# Substitutions in a nanobody against nucleoid-associated protein CMP61_06125

The target, from a Flavobacteriales bacterium, has this sequence: MFGDMMGKLQEAQQKMEEVKDKLDAISVVGEAQGVKVVVNGNKVVTAIDIPQMIIDDRDKEQIEDLLLLALNRGLESADKVAQSEGASAMKGMLPNIPGL

The starting nanobody is: QVQLVESGGGLVQPGGSLRLSCAASGFTNSIDVMAWFRQAPGKEREGVSWLDLLLDKTTYVDSVKDRFTISRHNANNTVYLQMNMLKPEDTAIYYCAAKVGYSRSLKESAFDYWGQGTQVTVSS

Computed backbone of the complex, before any changes:
């Protein structure tokens, strides 16, 4: 009755779950003046690296500003990776998914 | 197939040097951290050196600091461990390990892939 369409929907669901698992293993780095933030493809921040030289300057506002820049740059890069991986997965299913 | 292959182990006198190599192949995702661990007879396996390939930082256990240097080949996933001023207590099987998926943990359990190990023996 709905078997052919339901099977195609289940394949799409499985593929999206595989993309999520793959994105956990992909990491990008956002950087601002040596401050680095590591973000995975599911937009989880997994590390922050602040150079000792910047800590030694003891400028709280500078540290906060550079962290914000590095974070937002890293999140933007991670989002692009997630969009690219999602798009590639859906193109592999184009003959089986209406509207794609 | 994902594979880590160590080479360069051997027998050396105290004070000598060895250079270990670890070649990584078959990985579809980027390797984020490569590391060297060692296991001496009758002891638990311990971390020796770590190379963070995302942040380009190196870490060493205190007992090898200033004697061992971890580095990488420019164009591929080959990592080296230069071991200088070797001591009898450095005698162990040395293992290469790799982490895919970033975390800051340096513990053995955080590493997904392992080589077969190469023997280093420091003896008169």
């Amino acid at each position: 009755m709905f078997g052919d369409m339901m099977g195609k929907l289940q394949e799409a669901q499985q593929k999206m779950e595989e993309v999520k698992d793959k994105l956990d293993a992909i990491s990008v780095v956002g950087e601002a003046q040596g401050v680095k933030v590591v973000v995975n493809g599911n937009k989880v921040v997994t590390a922050i690296d602040i150079p000792q030289m910047i800590i030694d300057d003891r400028d709280k506002e500078q540290i906060e500003d550079l962290l914000l820049l590095a974070l937002n740059r890293g999140l933007e890069s991670a989002d692009k990776v997630a969009q690219s991986e999602g798009a590639s997965a859906m193109k592999g299913m184009l003959p089986n998914i209406p509207g794609l | 197939q994902v594979q880590l292959v160590e080479s360069g182990g051997g027998l050396v006198q105290p004070g000598g040097s060895l250079r270990l190599s670890c070649a990584a192949s078959g990985f579809t995702n980027s390797i984020d951290v490569m590391a060297w661990f060692r296991q001496a007879p009758g002891k638990e396996r311990e971390g020796v050196s770590w190379l963070d390939l995302l942040l380009d930082k190196t870490t060493y256990v205190d007992s090898v600091k200033d004697r061992f240097t971890i580095s990488r080949h420019n164009a591929n996933n080959t990592v080296y461990l230069q071991m200088n001023m070797l001591k009898p207590e450095d005698t162990a099987i040395y293992y290469c390990a790799a982490k895919v998926g970033y975390s800051r943990s340096l513990k053995e359990s955080a590493f997904d892939y392992w080589g077969q190990g190469t023997q280093v023996t420091v003896s008169s």

The site spans helical target residues E18, D21, K22, D24 and A25, and strand residues S27, V29, K36, V38 and T46 to D49. Numbering runs sequentially along each chain, without an antibody scheme. All structures and outcomes here are computed, and none is measured in a laboratory.

Each candidate is built on and compared with the reference, the best design so far. Substitutions are always in the binder.

## CDR2 and the neighbouring loops

How does L55Y in CDR2 fare?

Result: It comes out behind in the prediction. Binder L55 lies against target K36, V38 and D49, whereas tyrosine leaves no reliable binding arrangement. The ring may be too bulky for this spot.

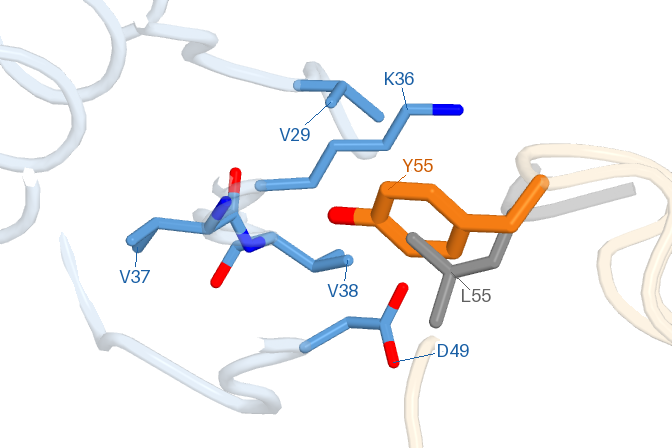
L55Y laid onto the earlier pose near target K36, V38 and D49, with the old side chain gray, the new one orange and target residues blue. Dashes in these pictures mark polar contacts in a single prediction; only those that persist from model to model count as bonds in the text.

What follows from L54V in CDR2 with V100T in CDR3?

Result: The pair is predicted to be damaging. Binder L54 rests on target V29 and binder V100 grazes target A25, but the candidate cannot be placed with confidence. Either shortening the first or making the second polar could be responsible.

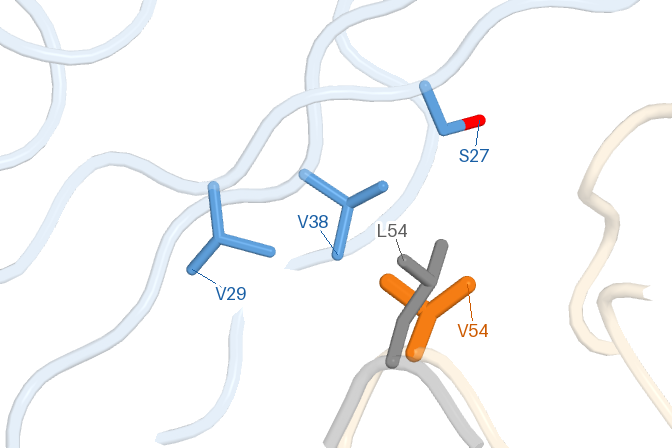
L54V with target S27, V29 and V38.

What does N29Y do in CDR1?

Result: It is predicted to be tolerated, and the reference stays. Tyrosine rests against target K22 and A25, which asparagine only brushes, but the added contact brings no clear advantage.

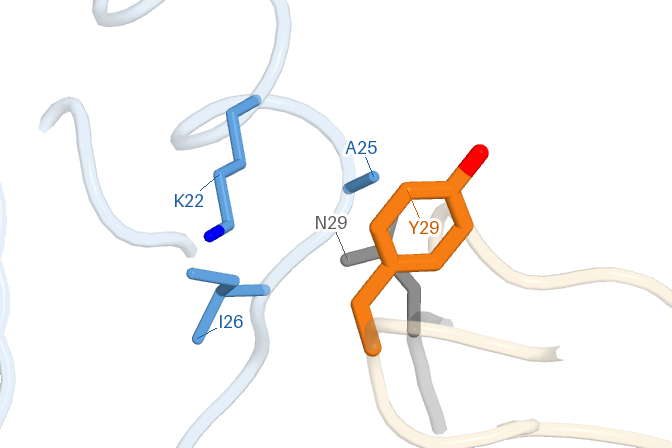
N29Y with target K22, A25 and I26.

How do L54I and K57R fare together in CDR2?

Result: The candidate comes out about level and is not kept. Isoleucine trades target V29 for S27 and V38, and binder N29 settles onto target A25. Arginine keeps lysine's salt bridge to target D49 but approaches the positive target K36, so gains and costs may cancel.

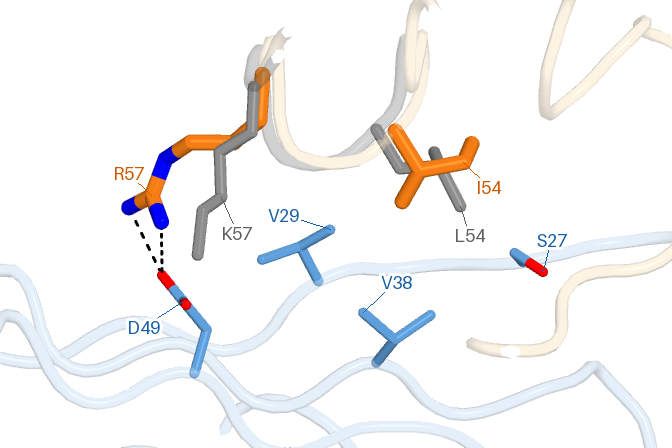
L54I and K57R with target S27, V29, V38 and D49.

What about K57R with E108P in CDR3?

Result: This pair falls behind in the prediction. Binder K57 pairs with target D49 and binder E108 has no lasting target contact, while the candidate has no dependable placement. Proline may distort the loop, although neither substitution is tested alone.

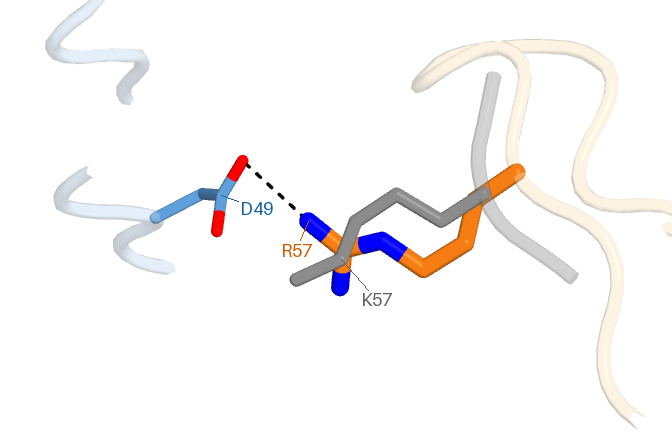
K57R with target D49.

What is the effect of L54F?

Result: It is predicted to be damaging. Leucine's contact with target V29 gives way to an uncertain binding arrangement. Both side chains are hydrophobic, so the ring's size or shape is the likely difficulty.

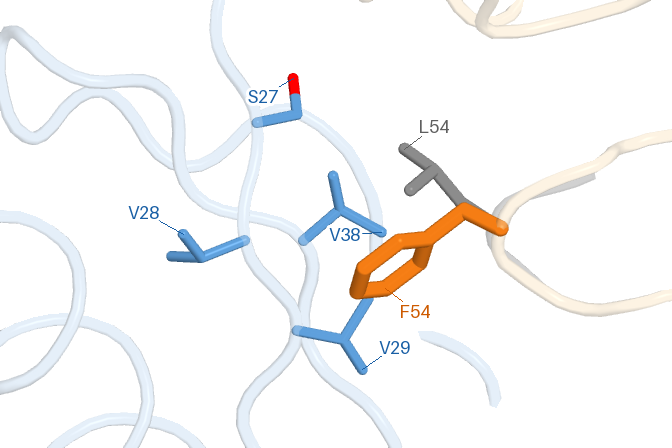
L54F laid onto the earlier pose near target S27, V29 and V38.

How does L55V compare?

Result: The prediction puts it behind, with no convincing fit. Valine may be too short to span target K36, V38 and D49 as leucine does. Together with L55Y, this suggests a narrow size preference.

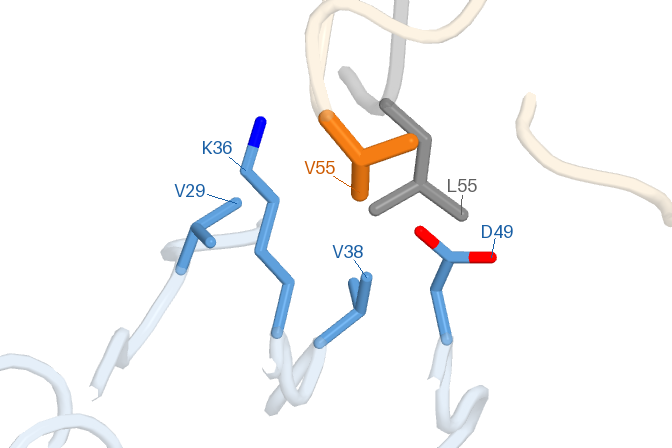
L55V with target V29, K36, V38 and D49.

## CDR3 and CDR2 across helix and strands

What happens with L54I plus G101Y in CDR3?

Result: The candidate comes out ahead in the prediction and becomes the reference. Isoleucine again moves from target V29 to S27 and V38, and binder N29 gains contact with target A25. Tyrosine lies on target D24 and A25, which glycine scarcely reaches. A ring covering the helix is a plausible source of the gain, but the two contributions are not separated.

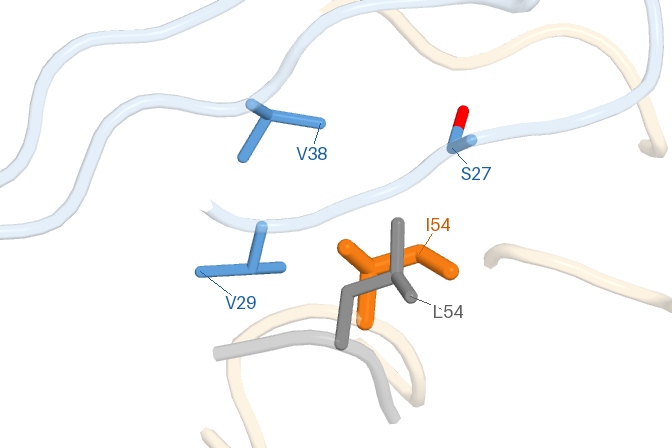
L54I with target S27, V29 and V38.

What does Y102H do in CDR3?

Result: It is predicted to be severely damaging. Binder Y102 covers target V38, T46 and A47, and histidine yields no trustworthy placement. Its smaller, more polar ring probably suits this largely nonpolar patch poorly.

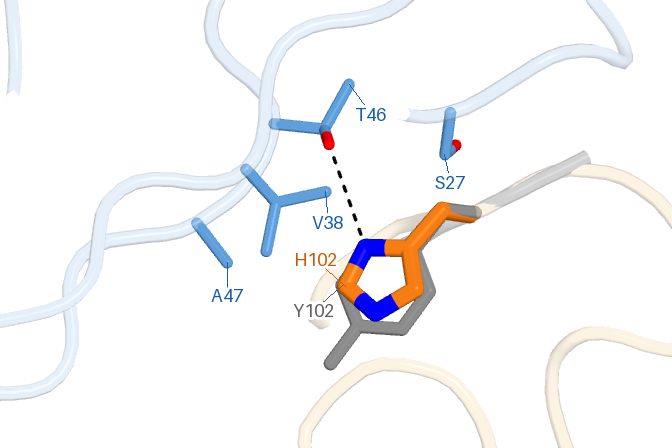
Y102H with target S27, V38, T46 and A47.

How does I54A fare?

Result: It comes out far behind in the prediction, without a settled binding arrangement. Alanine's single methyl group probably cannot fill the space isoleucine occupies against target S27 and V38.

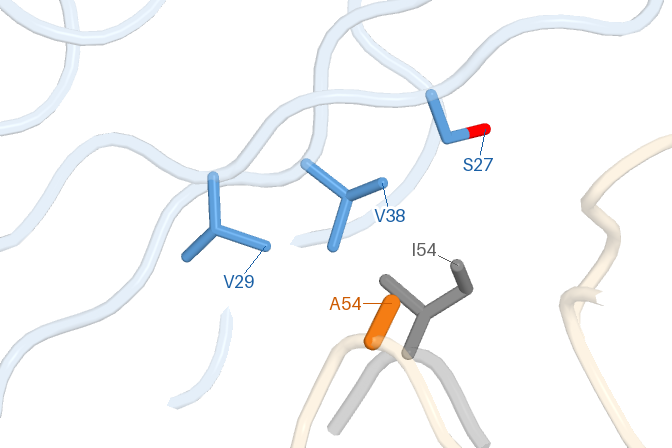
I54A with target S27, V29 and V38.

What follows from N29V with L55W?

Result: Heavy damage is predicted. Binder N29 sits on target A25 and binder L55 on target K36, V38 and D49, but the candidate's position is unresolved. An oversized tryptophan would agree with L55Y, though valine may also contribute.

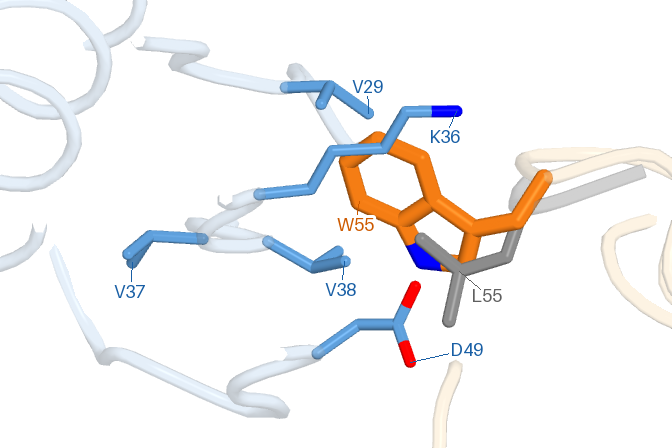
L55W laid onto the earlier pose near target K36, V38 and D49.

## CDR1 and the flanks of the site

What is the effect of D32S in CDR1?

Result: It is predicted to be advantageous and is carried into the reference. Aspartate only skims target A25 and S27, and serine makes no persistent contact, so contacts do not explain the gain. Removing a negative charge near an acidic helix is one possibility.

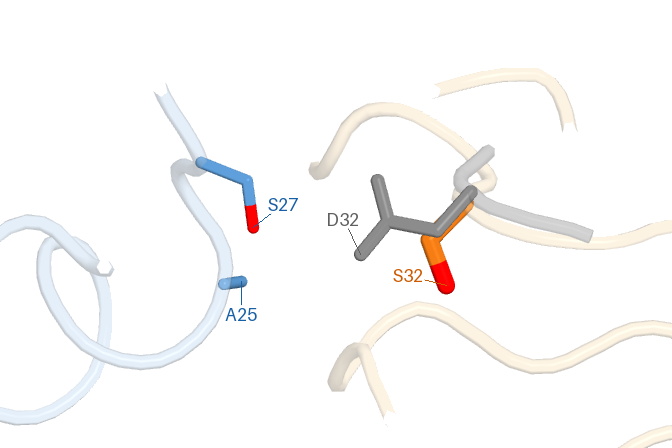
D32S with target A25 and S27.

How does K57Q compare?

Result: The prediction is essentially unchanged, and lysine stays. Glutamine replaces the salt bridge to target D49 with a hydrogen bond, while binder R104 forms its own salt bridge to D49, perhaps compensating.

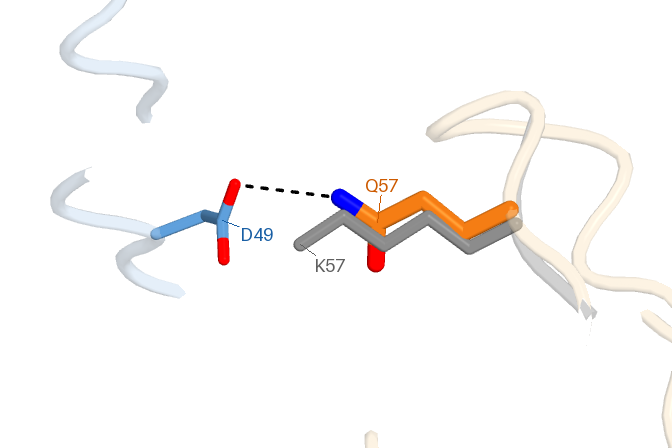
K57Q with target D49.

What about S30F in CDR1?

Result: It is predicted to be tolerated but is not adopted. Serine and phenylalanine both just brush target A25, so the larger side chain seems to find little to cover.

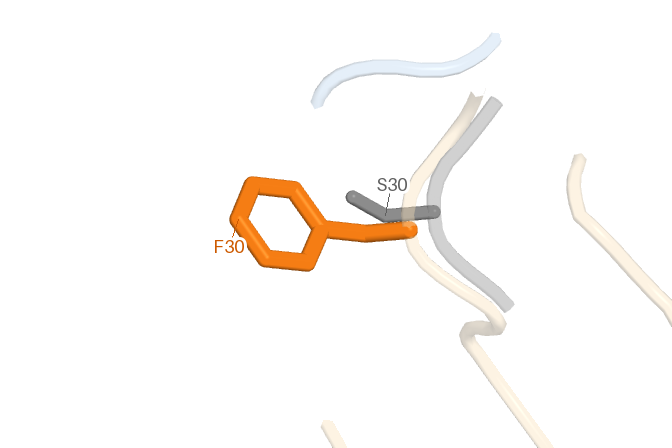
S30F, with no target residue close enough to be drawn.

What does N29Y do on the present reference?

Result: It comes out ahead in the prediction and is kept. Asparagine rests only on target A25, whereas tyrosine lies along target D21, K22 and A25 and hydrogen-bonds to D21. Binder Y101 gains a hydrogen bond to D21 too. Since N29Y is neutral in the starting design, its value appears to depend on the intervening substitutions.

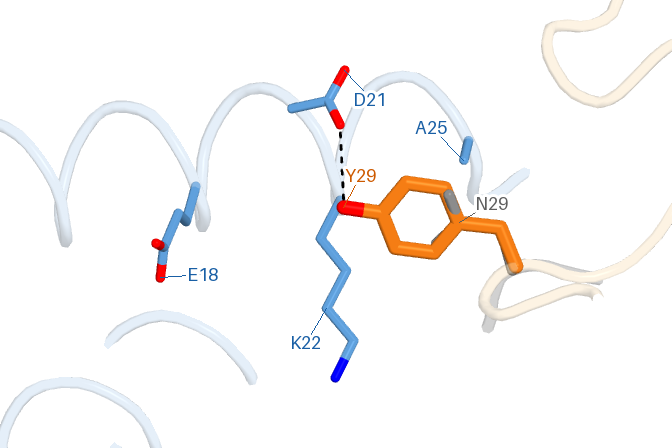
N29Y with target E18, D21, K22 and A25.

## The CDR3 loop and its partners

How does Y102L fare?

Result: It falls far behind in the prediction. Tyrosine's contacts with target V38 and A47 give way to no credible placement. With Y102H, this suggests that neither hydrophobicity nor a small ring can replace tyrosine's broad face.

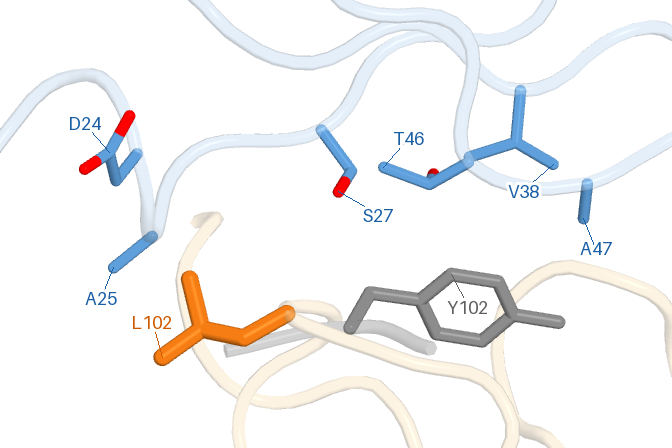
Y102L with target S27, V38, T46 and A47.

What happens with Y29L and Y101G together?

Result: They are predicted to be strongly damaging. Leucine keeps none of tyrosine's hold on target D21, K22 and A25, and glycine gives up target D24 and hardly reaches A25. Both hydrogen bonds to D21 disappear. Binder V100 also leaves target A25, although binder F27 now meets target K22. Lost helix coverage probably explains the drop, but each tyrosine's share is unknown.

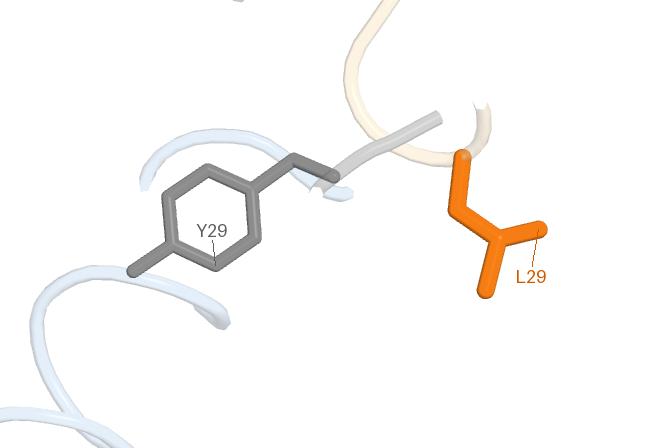
Y29L with the old binder laid onto the new pose and no target residue close enough to be drawn.

## The whole interface

The best design carries N29Y, D32S, L54I and G101Y. It comes out far ahead of the start in the prediction, with a moderately confident interface.

Its sequence is: QVQLVESGGGLVQPGGSLRLSCAASGFTYSISVMAWFRQAPGKEREGVSWLDLILDKTTYVDSVKDRFTISRHNANNTVYLQMNMLKPEDTAIYYCAAKVYYSRSLKESAFDYWGQGTQVTVSS

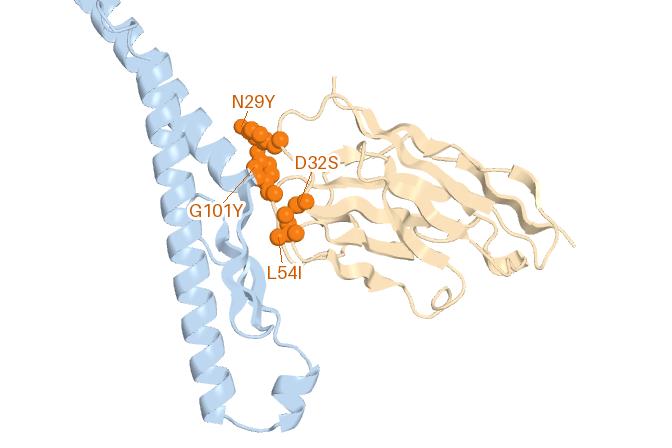
The final complex, with the target pale blue, the binder pale orange and side chains that differ from the start as orange spheres.

On the helix, the predictions favor tyrosines at binder positions 29 and 101, covering target D21, K22, D24 and A25 between them and both hydrogen-bonding to D21. Binder V100 adds contact with A25, and serine is preferred to aspartate at binder position 32.

On the strands, they favor closely fitted side chains around target V38: isoleucine or leucine at binder position 54, leucine at 55 and tyrosine at 102. Target D49 pairs with binder K57, though glutamine is tolerated there. Binder R104, which is never varied, rests on target A47 and hydrogen-bonds to the backbone of target I48.

The predictions argue against aromatic rings or shorter side chains at binder positions 54 and 55, histidine or leucine at 102, and removing both helix-facing tyrosines.